User: The target is the chaperone NapD: MSLNEVHISSLIVHCAPEHLATIKSQIEEIDNAEIYGESPEGKIVVVMETENQGFITDNIEVINNLPNVLSTVLVYHQIETELDENESQNKNTGTQHSQTEGEV
The starting antibody, heavy chain then light chain: VH: QVQLKESGPGLVQPSQTLSLTCTVSGFSLTDSAVNWVRQATGRGLEWMGGVLPRGRTSYNSALKSRLTITRDTSKSQVFLKMHSLQSEDTATYYCARPEKSLSLSAYDMDAWGQGTTVTVSS VL: DIQMTQSPASLSASLGETVTIECRASEDIDDFLAWYQQKPGKSPQLLIYNADTLHTGVPSRFSGSGSGTQYSLKINSLQSEDVASYFCQHGIPPITTFGGGTKLELK
Structures and outcomes alike are computed here, so every verdict on binding is a prediction drawn from a modelled interface, not a measurement.
Assume heavy leucine 104 to glycine were introduced. Is binding to the target predicted to drop?

Model: No, it's predicted to rise, so Gly104 joins the running best. Residues are numbered sequentially along each chain, which puts 104 in CDR-H3. Leu104 has no steady contact with the target. Gly104 forms a backbone-to-backbone hydrogen bond with target Glu38, and the side chain of heavy Arg54 gains a hydrogen bond to the backbone of target Ala33. Losing the bulky side chain may let the loop come closer.

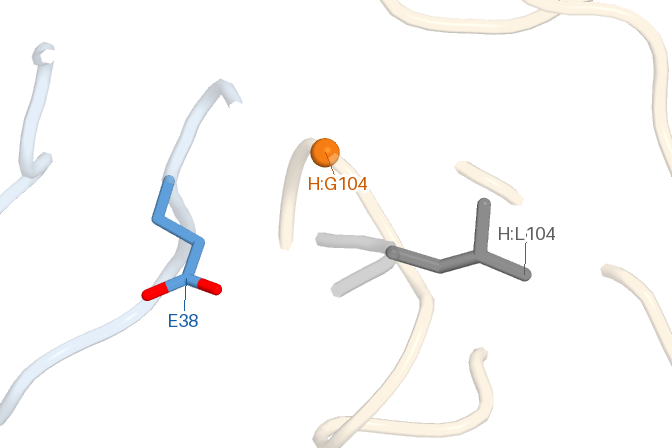
Heavy leucine 104 to glycine beside target Glu38, with the old side chain gray, the new one orange and the target blue. These views use one predicted model apiece and draw its polar contacts as dashes; the description keeps to bonds found in a majority of the models.

User: Does heavy alanine 106 to proline, also in CDR-H3, improve complementarity at the interface with the target?

Model: Yes, predicted binding improves, and Pro106 is carried forward. Ala106 touches target Tyr36 and shares a backbone hydrogen bond with it. Pro106 keeps the touch but loses the bond. The modelled binder also resettles: the new Gly104 bond to Glu38 and the Arg54 bond to Ala33 disappear, while light Ile92 now rests on target Tyr76 and light Pro94 on Ile8. Proline's rigidity may favor a useful loop shape, though the contacts alone don't prove it.

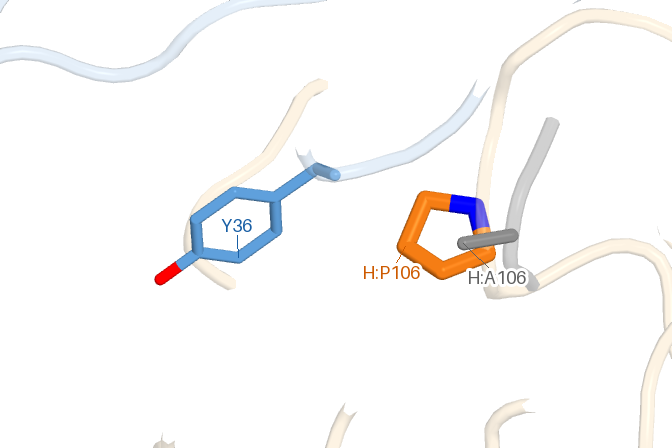
Heavy alanine 106 to proline at target Tyr36, with the old binder laid onto the new pose.

User: I'm planning to introduce light isoleucine 92 to tyrosine, in CDR-L3. What happens to binding?

Model: Predicted binding decreases sharply, so the running best keeps Ile92. That isoleucine nestles against target Val75 and Tyr76, a greasy side chain on a largely nonpolar patch. With Tyr92, the model gives no placement reliable enough to read contacts from. Tyrosine's much larger ring may simply not fit in the space isoleucine fills.

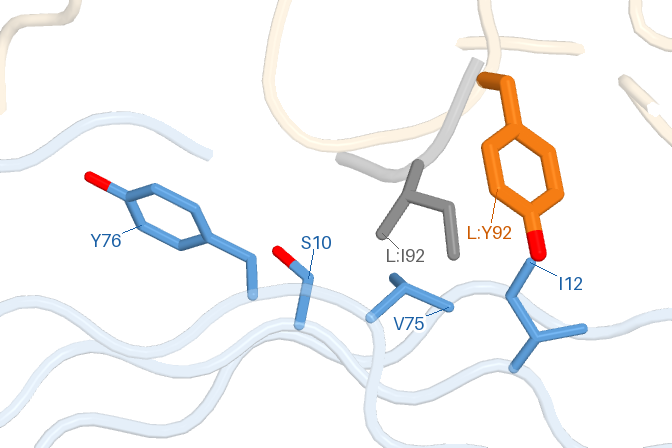
Light isoleucine 92 to tyrosine, near target Ser10, Ile12, Val75 and Tyr76.

User: Answer with up, down, or flat: how does the heavy threonine 57 to histidine variant, in CDR-H2, affect binding?

Model: Down, by prediction, and the running best stands. Neither Thr57 nor His57 holds a steady contact with the target, so any effect is indirect. The binder shifts, regaining the Gly104 bond to Glu38 and adding light-chain contacts to target Lys43. In exchange, light Ile92 comes away from Tyr76 and light Pro94 from Tyr36. These mixed changes don't settle why the design ranks lower.

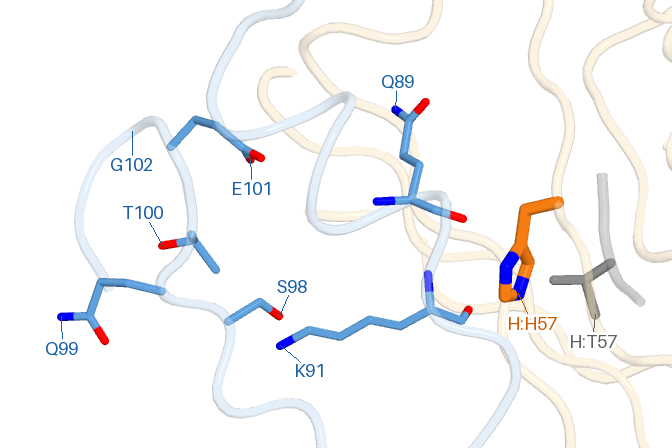
Heavy threonine 57 to histidine, shown with target residues that include Gln89, Lys91 and Gln99.

User: Assume light isoleucine 92 to methionine were introduced. Is binding to the target predicted to drop?

Model: Yes, predicted to drop, and by a wide margin, so Ile92 stays. Met92 still touches target Val75 but loses Tyr76. Elsewhere, light Asp30 gains a salt bridge with target Lys43, and heavy Arg54 replaces heavy Arg56 against Glu34. Methionine is nonpolar too, so greasiness alone isn't enough here; its longer, more flexible chain may suit the spot less well.

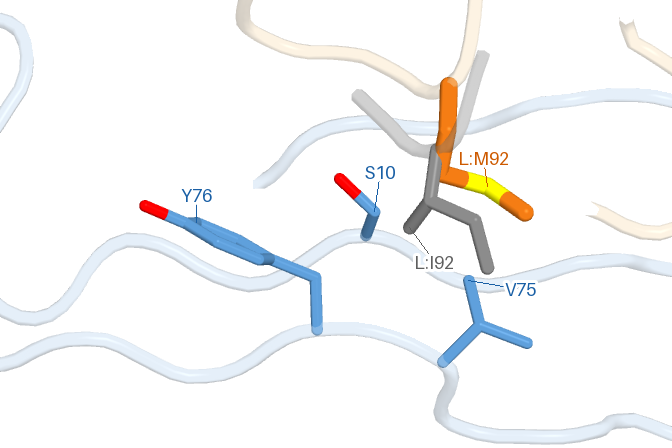
Light isoleucine 92 to methionine, near target Ser10, Val75 and Tyr76.

User: Does heavy glycine 55 to serine, in CDR-H2, improve complementarity at the interface with the target?

Model: No, predicted binding worsens, and Gly55 remains. Neither residue has a steady contact with the target. The binder moves slightly out of its earlier arrangement, and light Pro94 loses its contact with target Tyr36. Glycine allows backbone shapes that serine does not favor, which may matter in this loop, but the contacts don't show it directly.

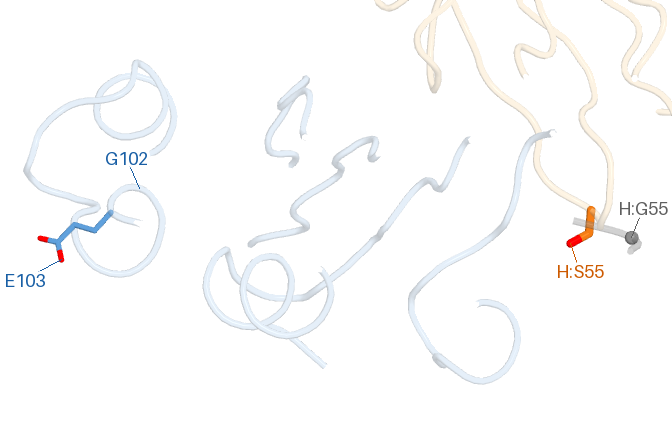
Heavy glycine 55 to serine, near target Gly102 and Glu103.

User: I'm planning to introduce two mutations together: heavy serine 58 to aspartate, in CDR-H2, and light isoleucine 92 to threonine. What happens to binding?

Model: Predicted binding increases, and both mutations enter the running best. Ser58 makes only marginal contact with target Tyr36, whereas Asp58 hydrogen-bonds to it and lies against it. Thr92 gives up most of Ile92's contact with Val75 and Tyr76. Heavy Arg56 also gains a hydrogen bond to Tyr36, and the Gly104 bond to Glu38 returns, while light Pro93 loses Val47. The new polar contacts at Tyr36 may help, but this step can't divide the credit between the two.

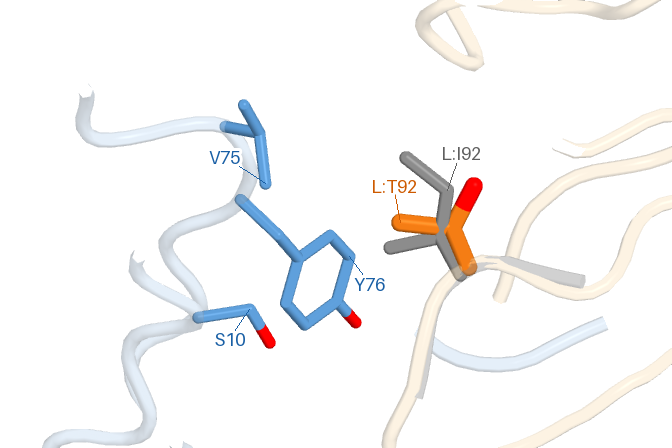
Light isoleucine 92 to threonine, near target Ser10, Val75 and Tyr76.

User: Answer with up, down, or flat: how does the heavy aspartate 58 to glutamate variant affect binding?

Model: Down, and steeply, by prediction; Asp58 stays. Glu58 keeps both the hydrogen bond and the contact with target Tyr36. What's new is its negative charge close to target Glu49, also negative. That repulsion is a likely cost of the longer side chain.

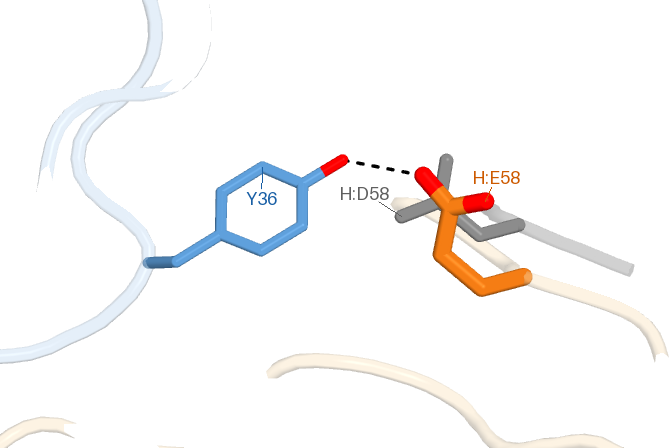
Heavy aspartate 58 to glutamate at target Tyr36.

User: Assume light proline 93 to leucine, in CDR-L3, were introduced. Is binding to the target predicted to drop?

Model: Yes, predicted to drop far below the running best, which keeps Pro93. Pro93 makes a hydrogen bond through its own backbone to target Ser10 and rests on Tyr36 and Val45. Leu93 loses all of that and touches Tyr76 instead. The whole binder shifts, costing heavy Arg54 its salt bridge with Glu28 and Gly104 its bond to Glu38. Leucine is nonpolar as well, so proline's rigid shape may be what counts.

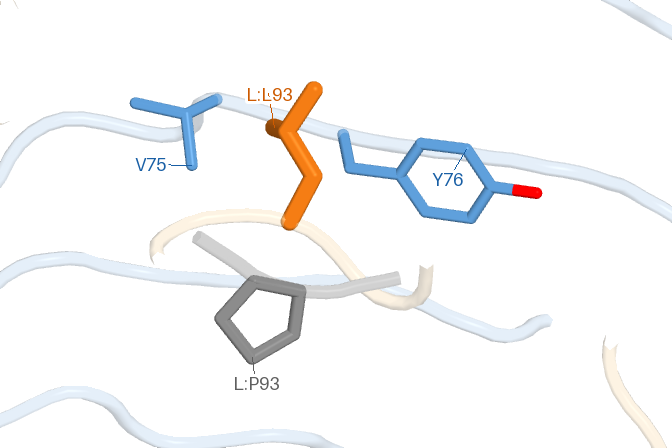
Light proline 93 to leucine near target Val75 and Tyr76, with the old binder laid onto the new pose.

User: Does heavy arginine 56 to isoleucine, in CDR-H2, improve complementarity at the interface with the target?

Model: No, predicted binding worsens greatly, and Arg56 stays. Arg56 forms a salt bridge with target Glu49, hydrogen-bonds to Tyr36 and lies along Glu34. Ile56 keeps only the touch on Glu34. A new salt bridge from heavy Lys64 to target Glu80 doesn't make up the difference. Isoleucine has no charge to offer this acidic patch, which probably explains much of the loss.

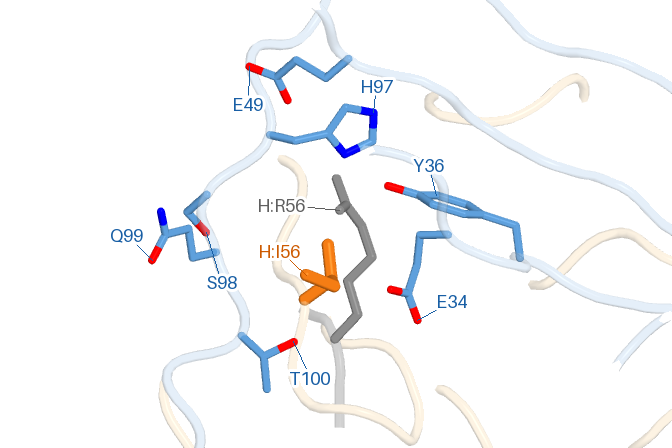
Heavy arginine 56 to isoleucine, near target Glu34, Tyr36 and Glu49.

User: I'm planning to introduce heavy aspartate 58 to serine, with light Thr92 left in place. What happens to binding?

Model: Predicted binding decreases sharply, so Asp58 is retained. Ser58 has no steady contact with the target, and both the hydrogen bond to Tyr36 and the packing against it are gone. This step isolates position 58: with Thr92 present, the design depends on the aspartate. Serine is polar too, but its shorter side chain may not reach.

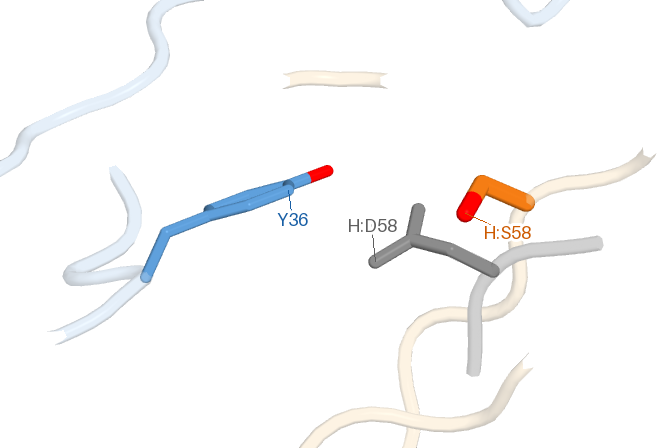
Heavy aspartate 58 to serine at target Tyr36.

User: Answer with up, down, or flat: how does the heavy glycine 104 to threonine variant affect binding?

Model: Down, by prediction, and Gly104 remains. Thr104 touches more of the target, reaching Glu38, Ser39, Lys43 and Val45, but the backbone hydrogen bond to Glu38 is lost and the binder shifts. More contact isn't automatically better; the added side chain may keep the loop from sitting as it did.

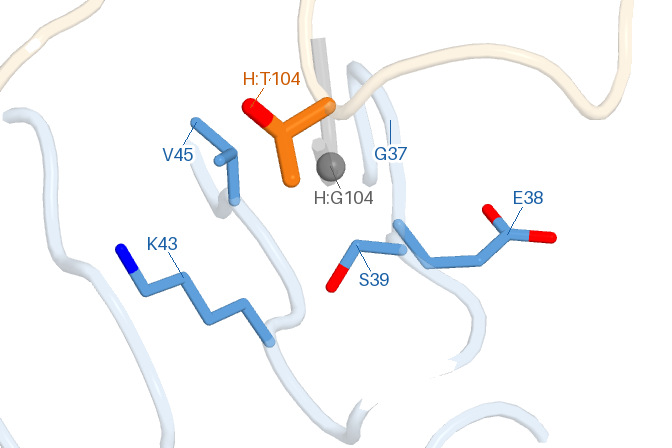
Heavy glycine 104 to threonine, near target Gly37, Glu38, Ser39, Lys43 and Val45.

User: Assume heavy glycine 104 to proline and heavy proline 106 to aspartate were introduced together. Is binding to the target predicted to drop?

Model: Yes, predicted to drop by a large margin; neither is kept. Pro104 lies against target Glu38, Ser39 and Val45 but loses the backbone bond to Glu38. Asp106 loses the contact with Tyr36 that Pro106 had. Heavy Arg54 also loses its salt bridge with Glu28, though light Asp30 gains one with Lys43. Swapping a nonpolar side chain for a charged one beside Tyr36 may hurt, but the two mutations can't be judged separately.

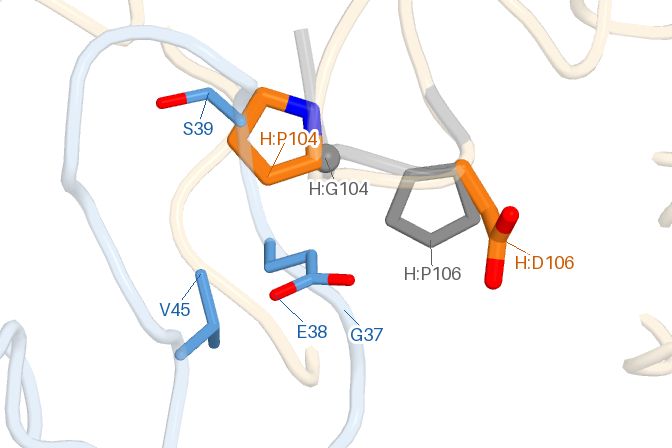
Heavy glycine 104 to proline and proline 106 to aspartate near target Glu38, Ser39 and Val45, with the old binder laid onto the new pose.

User: Does pairing heavy aspartate 58 to leucine with heavy serine 101 to leucine, in CDR-H3, improve complementarity at the interface with the target?

Model: No, predicted binding worsens badly, and the running best is unchanged. Asp58 holds Tyr36, while Ser101 only grazes target Glu38 and Pro40. With both leucines, the model can't place the binder reliably, so there are no new contacts to interpret. Leucine can't replace aspartate's side-chain hydrogen bond, a plausible part of the loss, but the share due to position 101 is unknown.

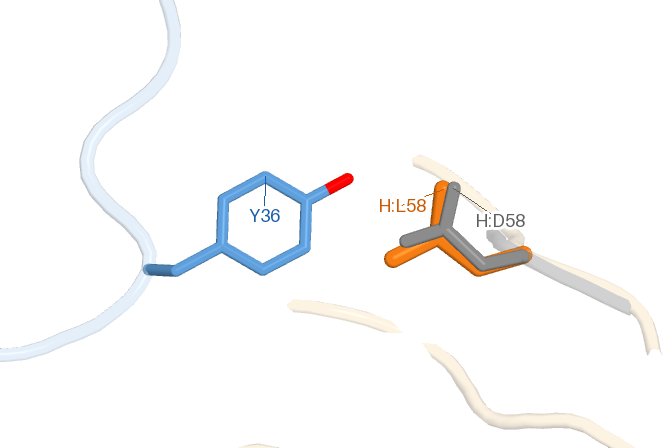
Heavy aspartate 58 to leucine at target Tyr36, with the variant laid onto the earlier design's pose.

User: I'm planning to introduce heavy proline 106 to isoleucine. What happens to binding?

Model: Predicted binding decreases sharply, and Pro106 stays. Ile106 still touches target Tyr36 and even adds a backbone hydrogen bond to it. Yet the binder shifts, and heavy Arg54 loses its salt bridge with Glu28 while heavy Arg56 loses its contact with Glu34. As both residues are nonpolar, proline's rigidity may again be the difference.

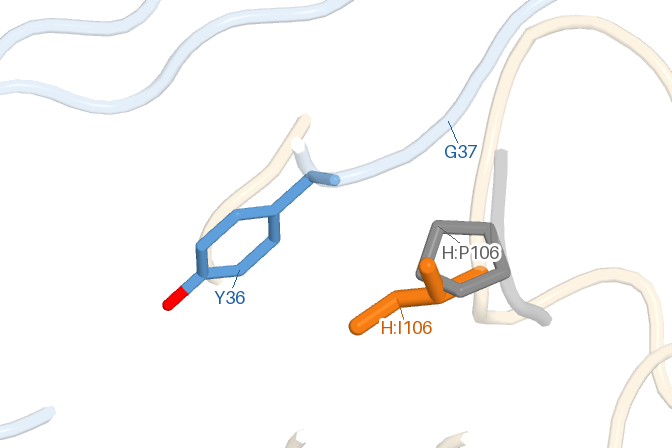
Heavy proline 106 to isoleucine, near target Tyr36 and Gly37.

User: Which design is best overall, and what does this target want from a binder?

Model: The best is the running best from the paired step, carrying heavy Asp58, Gly104 and Pro106 with light Thr92. It is predicted to bind far better than the start, though its modelled interface is only moderately confident: VH: QVQLKESGPGLVQPSQTLSLTCTVSGFSLTDSAVNWVRQATGRGLEWMGGVLPRGRTDYNSALKSRLTITRDTSKSQVFLKMHSLQSEDTATYYCARPEKSLSGSPYDMDAWGQGTTVTVSS VL: DIQMTQSPASLSASLGETVTIECRASEDIDDFLAWYQQKPGKSPQLLIYNADTLHTGVPSRFSGSGSGTQYSLKINSLQSEDVASYFCQHGTPPITTFGGGTKLELK

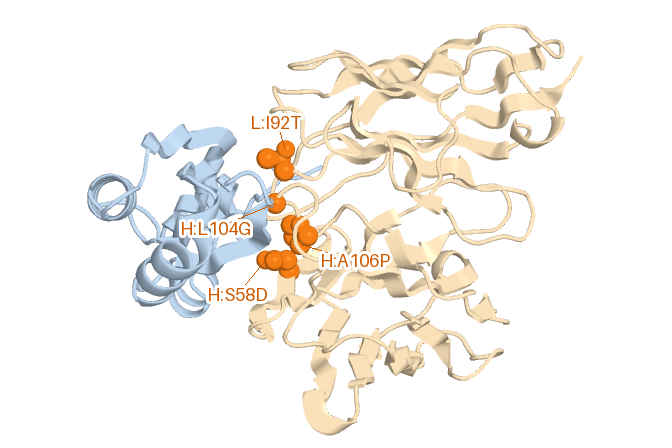
The whole final complex, target pale blue and binder pale orange, with side chains that differ from the start as orange spheres.

The predictions favor building around target Tyr36 and its acidic neighbors. Heavy position 56 wants arginine's positive charge for Glu49; isoleucine fares much worse. Heavy Arg54, never varied, also pairs with Glu28 and Glu34. Heavy position 58 wants a short acid that bonds to Tyr36: serine loses the contact, and glutamate comes too near Glu49.

In CDR-H3, position 104 favors glycine over leucine or threonine, and 106 favors proline over alanine or isoleucine. Proline at 104 and aspartate at 106 were only tried together, so their separate effects stay open.

On the light chain, Pro93 suits the patch around Ser10, Tyr36 and Val45, and leucine does not replace it. At 92, avoid tyrosine and methionine; threonine is accepted alongside Asp58, but whether it beats isoleucine is untested. Finally, leave heavy Gly55 and Thr57 alone: even residues without steady target contacts can lower predicted binding when changed.